User: A lone tryptophan sits among the glutamates and small hydrophobic residues of a site on F-box/LRR-repeat protein 22 from Solanum. How does this antibody Fv meet it?

Target: MEFETEEEKNEDALAIAAHLPLLCQLQLIGNALTVWGLEAVLVGCPNFKSLDLRRCLGLDLSGPIGDRCRRMADFRHPFDSMSDFMFLV

Starting Fv: VH: QVQLVQSGSEVKKPGASVKVSCKASGYNSKVYLFSWVRQAPGQGLEWMGWIIPVLGRTKYGNNLQGRVTVTTDTSTATAYMEVRSLTSDDTAVYYCARIRFLLSGDSYFVWGQGTLVTVSS VL: DVVMTQSPLSLPVTLGQPASISCRSSQSLLSGRGNNQVNWFQQRPGQSPRRLIYKGSNRASGVPDRFSGSGSGTTFTLKISRVEAEDVGIYYCMQNFQYPYTFGQGTKVEIK

Model: All structures and binding outcomes here come from prediction, and none from experiment. HC and LC mark the antibody's heavy and light chains, each numbered sequentially, and residues without a prefix are the target's.

HC I52 and HC R57 rest against that tryptophan, W36. The third HC loop covers a helical stretch around A15 and H19, while the LC faces the acidic E4, E7, E8, E11 and D12. This Fv is the baseline until a better design replaces it.

User: What does HC R57Q do?

Model: It is expected to reduce affinity sharply. The arginine lies against W36, but with glutamine the complex cannot be placed reliably. A long, positive side chain may suit an aromatic ring in acidic surroundings.

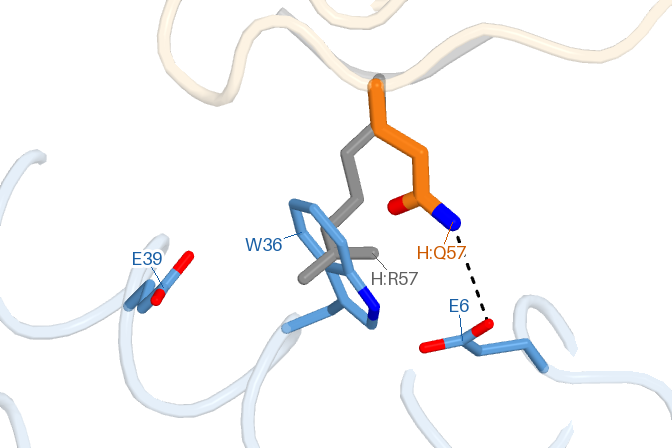
HC R57Q near E6, W36 and E39, with the old side chain gray, the new one orange and target residues blue. Here and below, any dashes link polar atoms that lie close in one sampled model; the text goes by what most predictions agree on, which may be fewer bonds.

User: And HC V31Q/L55F?

Model: The calculation strongly disfavors this design. In the baseline, HC V31 touches A17, and HC L55 touches E39 and A40. Both replacements add bulk, but no dependable arrangement emerges to show whether either crowds the target.

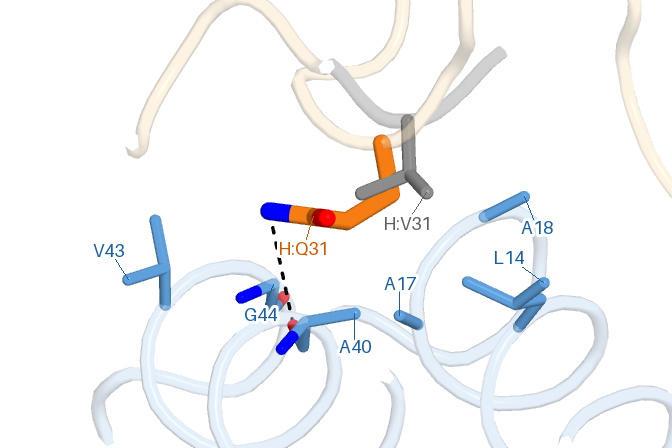
HC V31Q beside target L14, A17, A18 and V43.

User: How about LC S31A/Y101N?

Model: That pair is expected to hurt. LC S31 hydrogen-bonds to E8, and LC Y101 to E7. Alanine lacks the hydroxyl and asparagine has less reach, so both bonds may be lost, though the new geometry is too uncertain to tell.

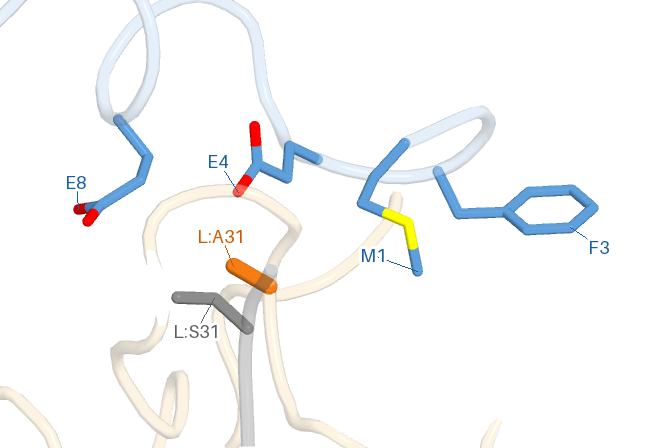
LC S31A with target F3, E4 and E8.

User: What happens with LC Q37R?

Model: It is expected to enhance affinity. Glutamine hydrogen-bonds to E8, whereas arginine stays against E8 and forms salt bridges with both it and E11. Pairing a positive charge with glutamates one helical turn apart probably explains the gain. Elsewhere, HC F101 gains contact with E7 and E11, and LC Y101 bonds to T5. This design becomes the baseline.

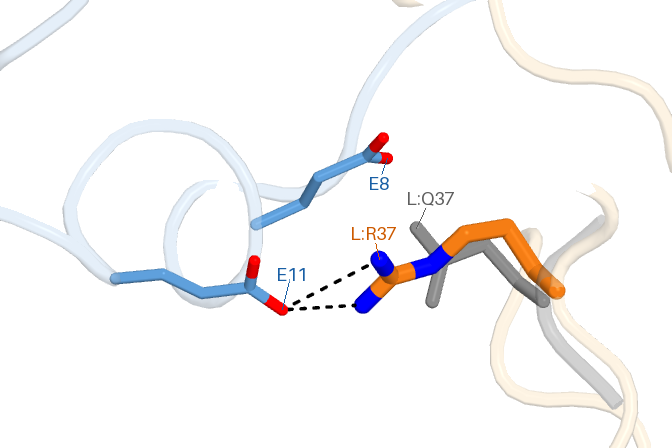
LC Q37R with target E8 and E11.

User: What about HC L55F by itself?

Model: This replacement is expected to hurt badly. Leucine fits against W36, E39 and A40, while phenylalanine leaves no trustworthy placement, perhaps because its rigid ring fits poorly there. It could account for the earlier HC V31Q/L55F result, leaving the glutamine's effect unknown.

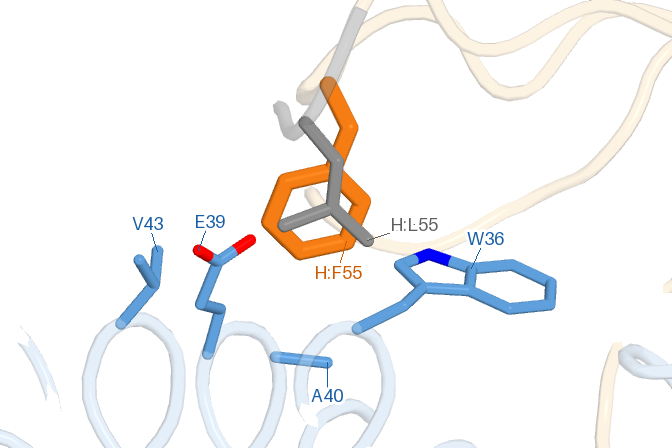
HC L55F among target W36, E39, A40 and V43.

User: How does HC V31G/L33Y fare?

Model: It is disfavored by the calculation. HC Y33 keeps the leucine's contact with E7 and adds a hydrogen bond. However, HC V31 sits snugly on A17 and A18, and glycine only grazes them and L14. The lost packing may outweigh the new bond, although neither replacement is tested alone.

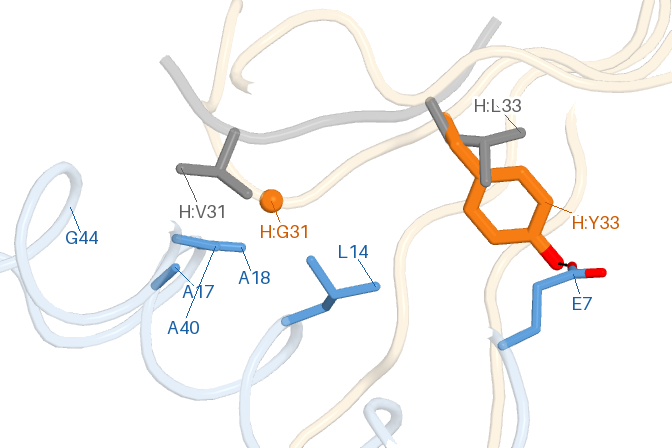
HC V31G/L33Y with target E7, L14, A17 and A18.

User: And HC R57K/F101Y?

Model: Predicted affinity is essentially unchanged, so the baseline stays. Lysine preserves the arginine's W36 contact and its current salt bridge to E6. Tyrosine keeps the phenylalanine's contacts with E7, E11, L14 and A15 and its backbone bond to H19, adding a hydrogen bond to E7. Both may be neutral, or their effects may cancel.

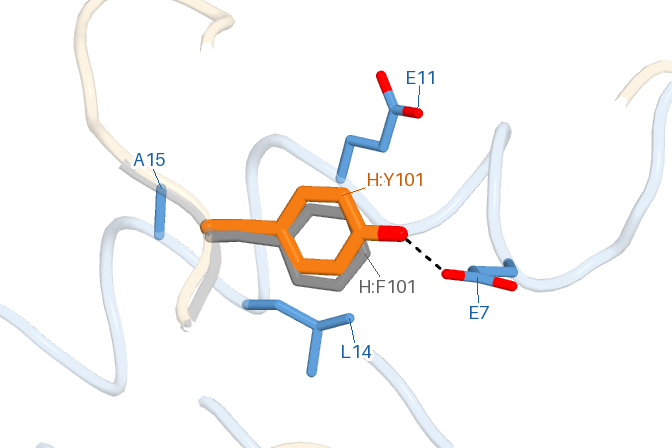
HC F101Y with target E7, E11, L14 and A15.

User: What comes of HC V31R/L103G?

Model: A large reduction in affinity is expected, and the binding arrangement is unresolved. Glycine removes the side chain covering A15, I16, H19 and L20, while arginine puts a long, charged group where valine meets A17 and A18. Either could disrupt this mostly nonpolar patch.

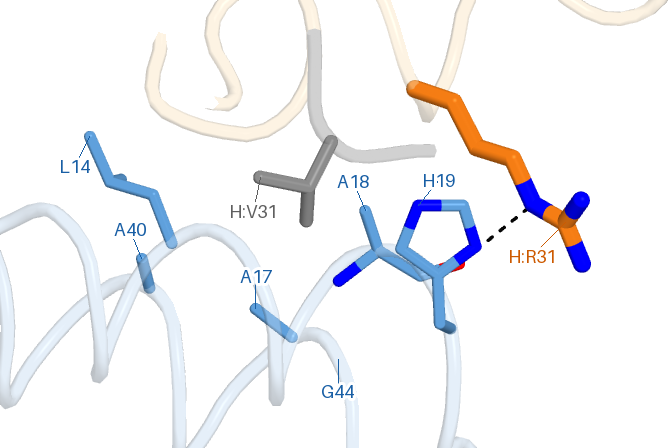
HC V31R near target L14, A17, A18 and H19.

User: What about HC R100Q/F101Y?

Model: The calculation favors it, and both replacements join the baseline. Glutamine lies against A18 and H19 as arginine does, and tyrosine again bonds to E7. HC S29 gains a hydrogen bond to the A18 backbone and HC L102 meets H19, while LC Y101 loses its packing against E7. Since the other design with this tyrosine is neutral, the smaller, uncharged glutamine may matter, but its share is not isolated.

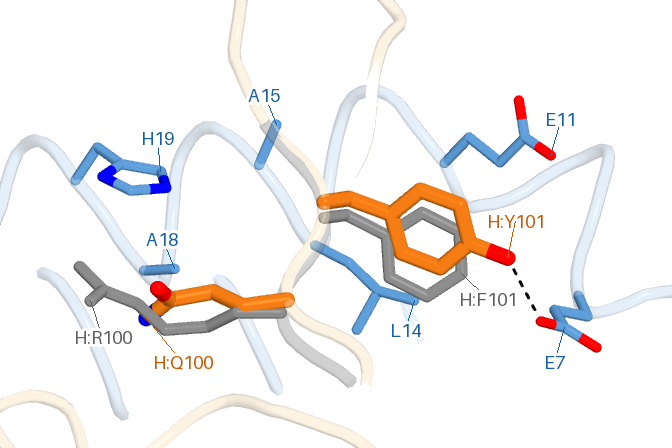
HC R100Q/F101Y with target E7, E11, L14, A15, A18 and H19.

User: And HC R57D?

Model: Aspartate is expected to reduce affinity. It still touches W36 and even hydrogen-bonds to it, but gives up the E6 salt bridge and brings a negative charge near E39. HC W50 also loses its hold on E7. Together with the glutamine and lysine designs, this suggests that the position needs a positive charge.

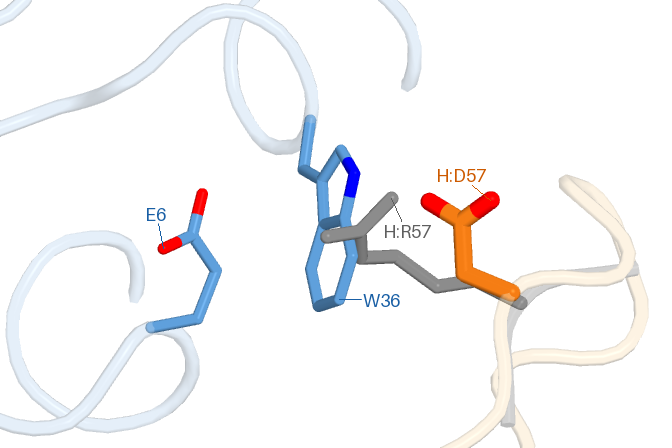
HC R57D with target E6 and W36.

User: What does HC Y101W do?

Model: It is expected to hurt. Tryptophan retains the contacts with E11, L14, A15 and H19, but loses the tyrosine's packing and hydrogen bond with E7. Contacts also disappear between HC L33 and E7, LC R33 and E8, and LC Y101 and T5, although LC Y101 now leans on E7. The larger ring may unsettle its neighbors.

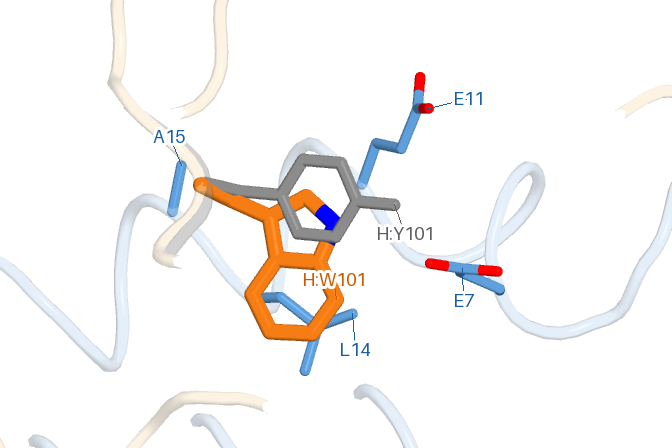
HC Y101W beside target E7, E11, L14 and A15.

User: How about HC K30A/LC R37L?

Model: This design is disfavored by the calculation. Alanine gives up the lysine's contact with V43, and leucine still touches E8 but cannot form salt bridges to E8 and E11. HC L33 and HC Y101 also let go of E7. New polar contacts from the LC to E4, E7 and E8 apparently do not compensate.

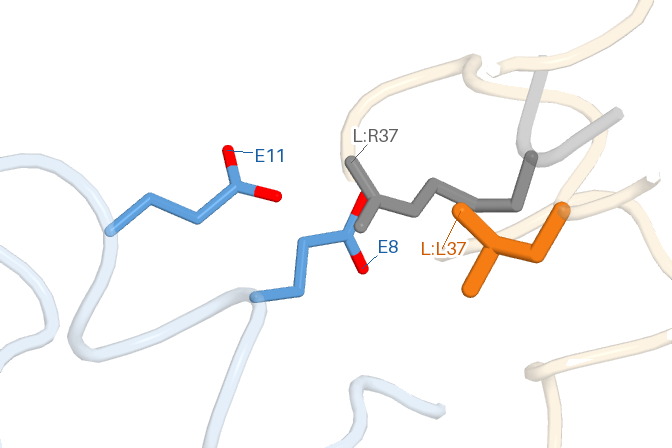
LC R37L with target E8 and E11.

User: And HC L103F/LC Y99S?

Model: Together they are expected to reduce affinity. Phenylalanine covers the same residues as leucine, so its contacts explain little. Serine loses the tyrosine's packing against T5 and only brushes E7, and HC L33 and HC Y101 lose E7. Those losses may outweigh new links from HC Q100 to H19 and LC R33 to E4.

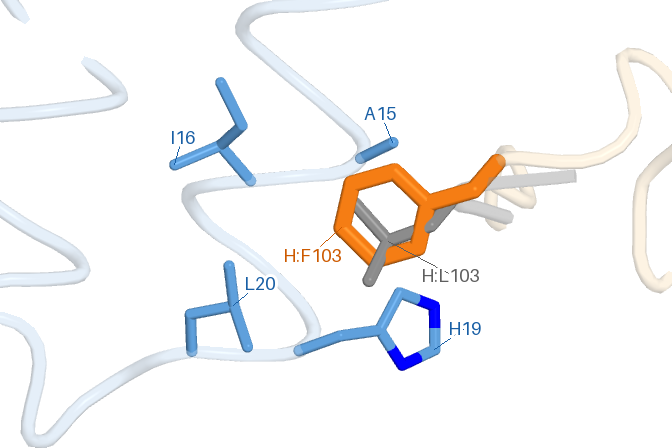
HC L103F with target A15, I16, H19 and L20.

User: What happens with HC I52F/LC Q98K?

Model: This pair is expected to help and is carried into the baseline. Isoleucine touches W36, whereas phenylalanine spans L14, W36 and A40. LC Q98 only skims T5, and lysine skims E2 and T5. Nearby packing shifts: HC L33 gains W36, LC F97 gains E2 and LC Y101 gains E7, while HC V54 loses V43, HC L55 loses A40 and HC W50 eases off E7. Better filling of the hydrophobic patch is plausible, but the added positive charge may also contribute.

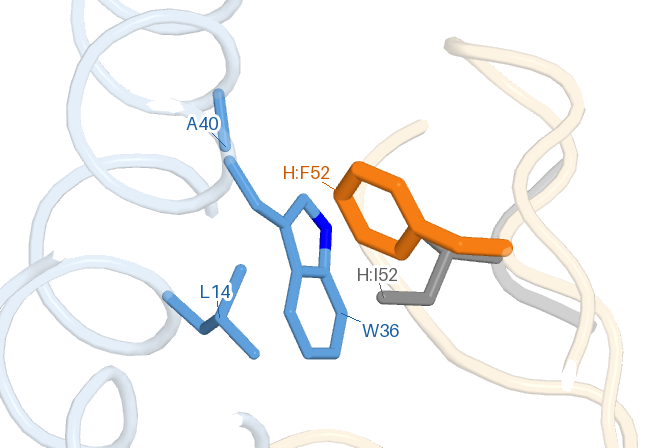
HC I52F with target L14, W36 and A40.

User: What about HC L102D/LC Y99E?

Model: The calculation disfavors it. HC position 102 makes only glancing contact with A15 and H19 either way. LC E99 stays against T5 but trades the tyrosine's hydrogen bond to E7 for a like charge beside it. HC W50 loses its E7 bond, and packing of HC Q100 on H19 and LC Y101 on E7 is lost, though HC V54 regains V43. Repulsion from the acidic target is a likely cause.

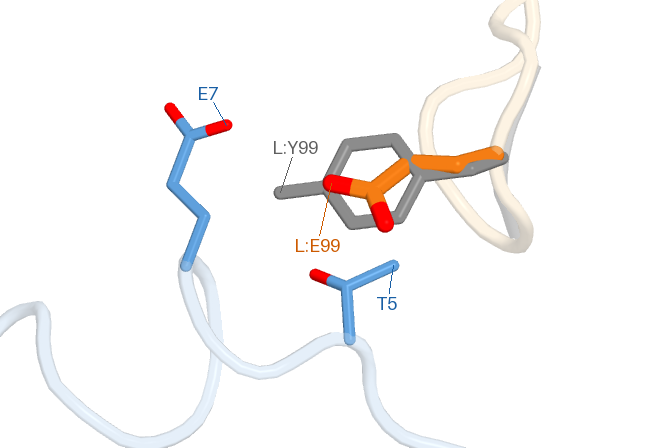
LC Y99E with target T5 and E7.

User: Which design is best overall?

Model: The one carrying HC I52F/R100Q/F101Y and LC Q37R/Q98K. It is strongly favored over the start by the calculation, with moderate confidence in its predicted interface.

Its sequence: VH: QVQLVQSGSEVKKPGASVKVSCKASGYNSKVYLFSWVRQAPGQGLEWMGWIFPVLGRTKYGNNLQGRVTVTTDTSTATAYMEVRSLTSDDTAVYYCARIQYLLSGDSYFVWGQGTLVTVSS VL: DVVMTQSPLSLPVTLGQPASISCRSSQSLLSGRGNNRVNWFQQRPGQSPRRLIYKGSNRASGVPDRFSGSGSGTTFTLKISRVEAEDVGIYYCMQNFKYPYTFGQGTKVEIK

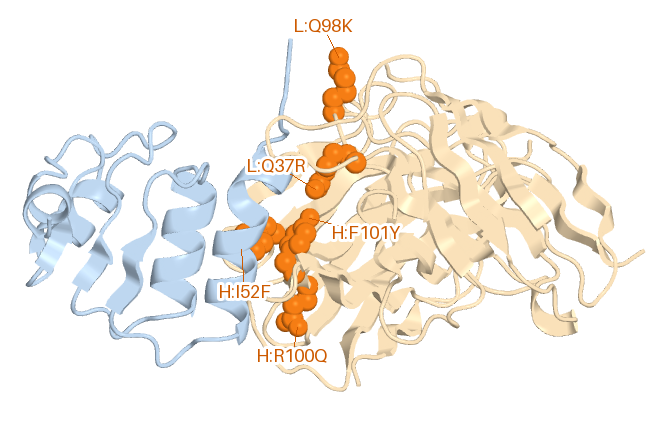
The whole final complex, with the target pale blue, the Fv pale orange and side chains that differ from the start as orange spheres.

User: What does this target want from a binder?

Model: Along the acidic stretch, the predictions favor positive charges and hydrogen-bond donors. That means arginine at LC 37 for E8 and E11, arginine or perhaps lysine at HC 57 for E6, and tyrosines at HC 101, LC 99 and LC 101 around E7.

On the hydrophobic surface, they favor closely fitted side chains: phenylalanine at HC 52 against W36, leucine at HC 55 and HC 103, and valine at HC 31. Several of these preferences rest on paired replacements and remain tentative.

They disfavor acidic residues near the target's glutamates, glycine in place of packing side chains, and extra bulk in the form of phenylalanine at HC 55 or tryptophan at HC 101.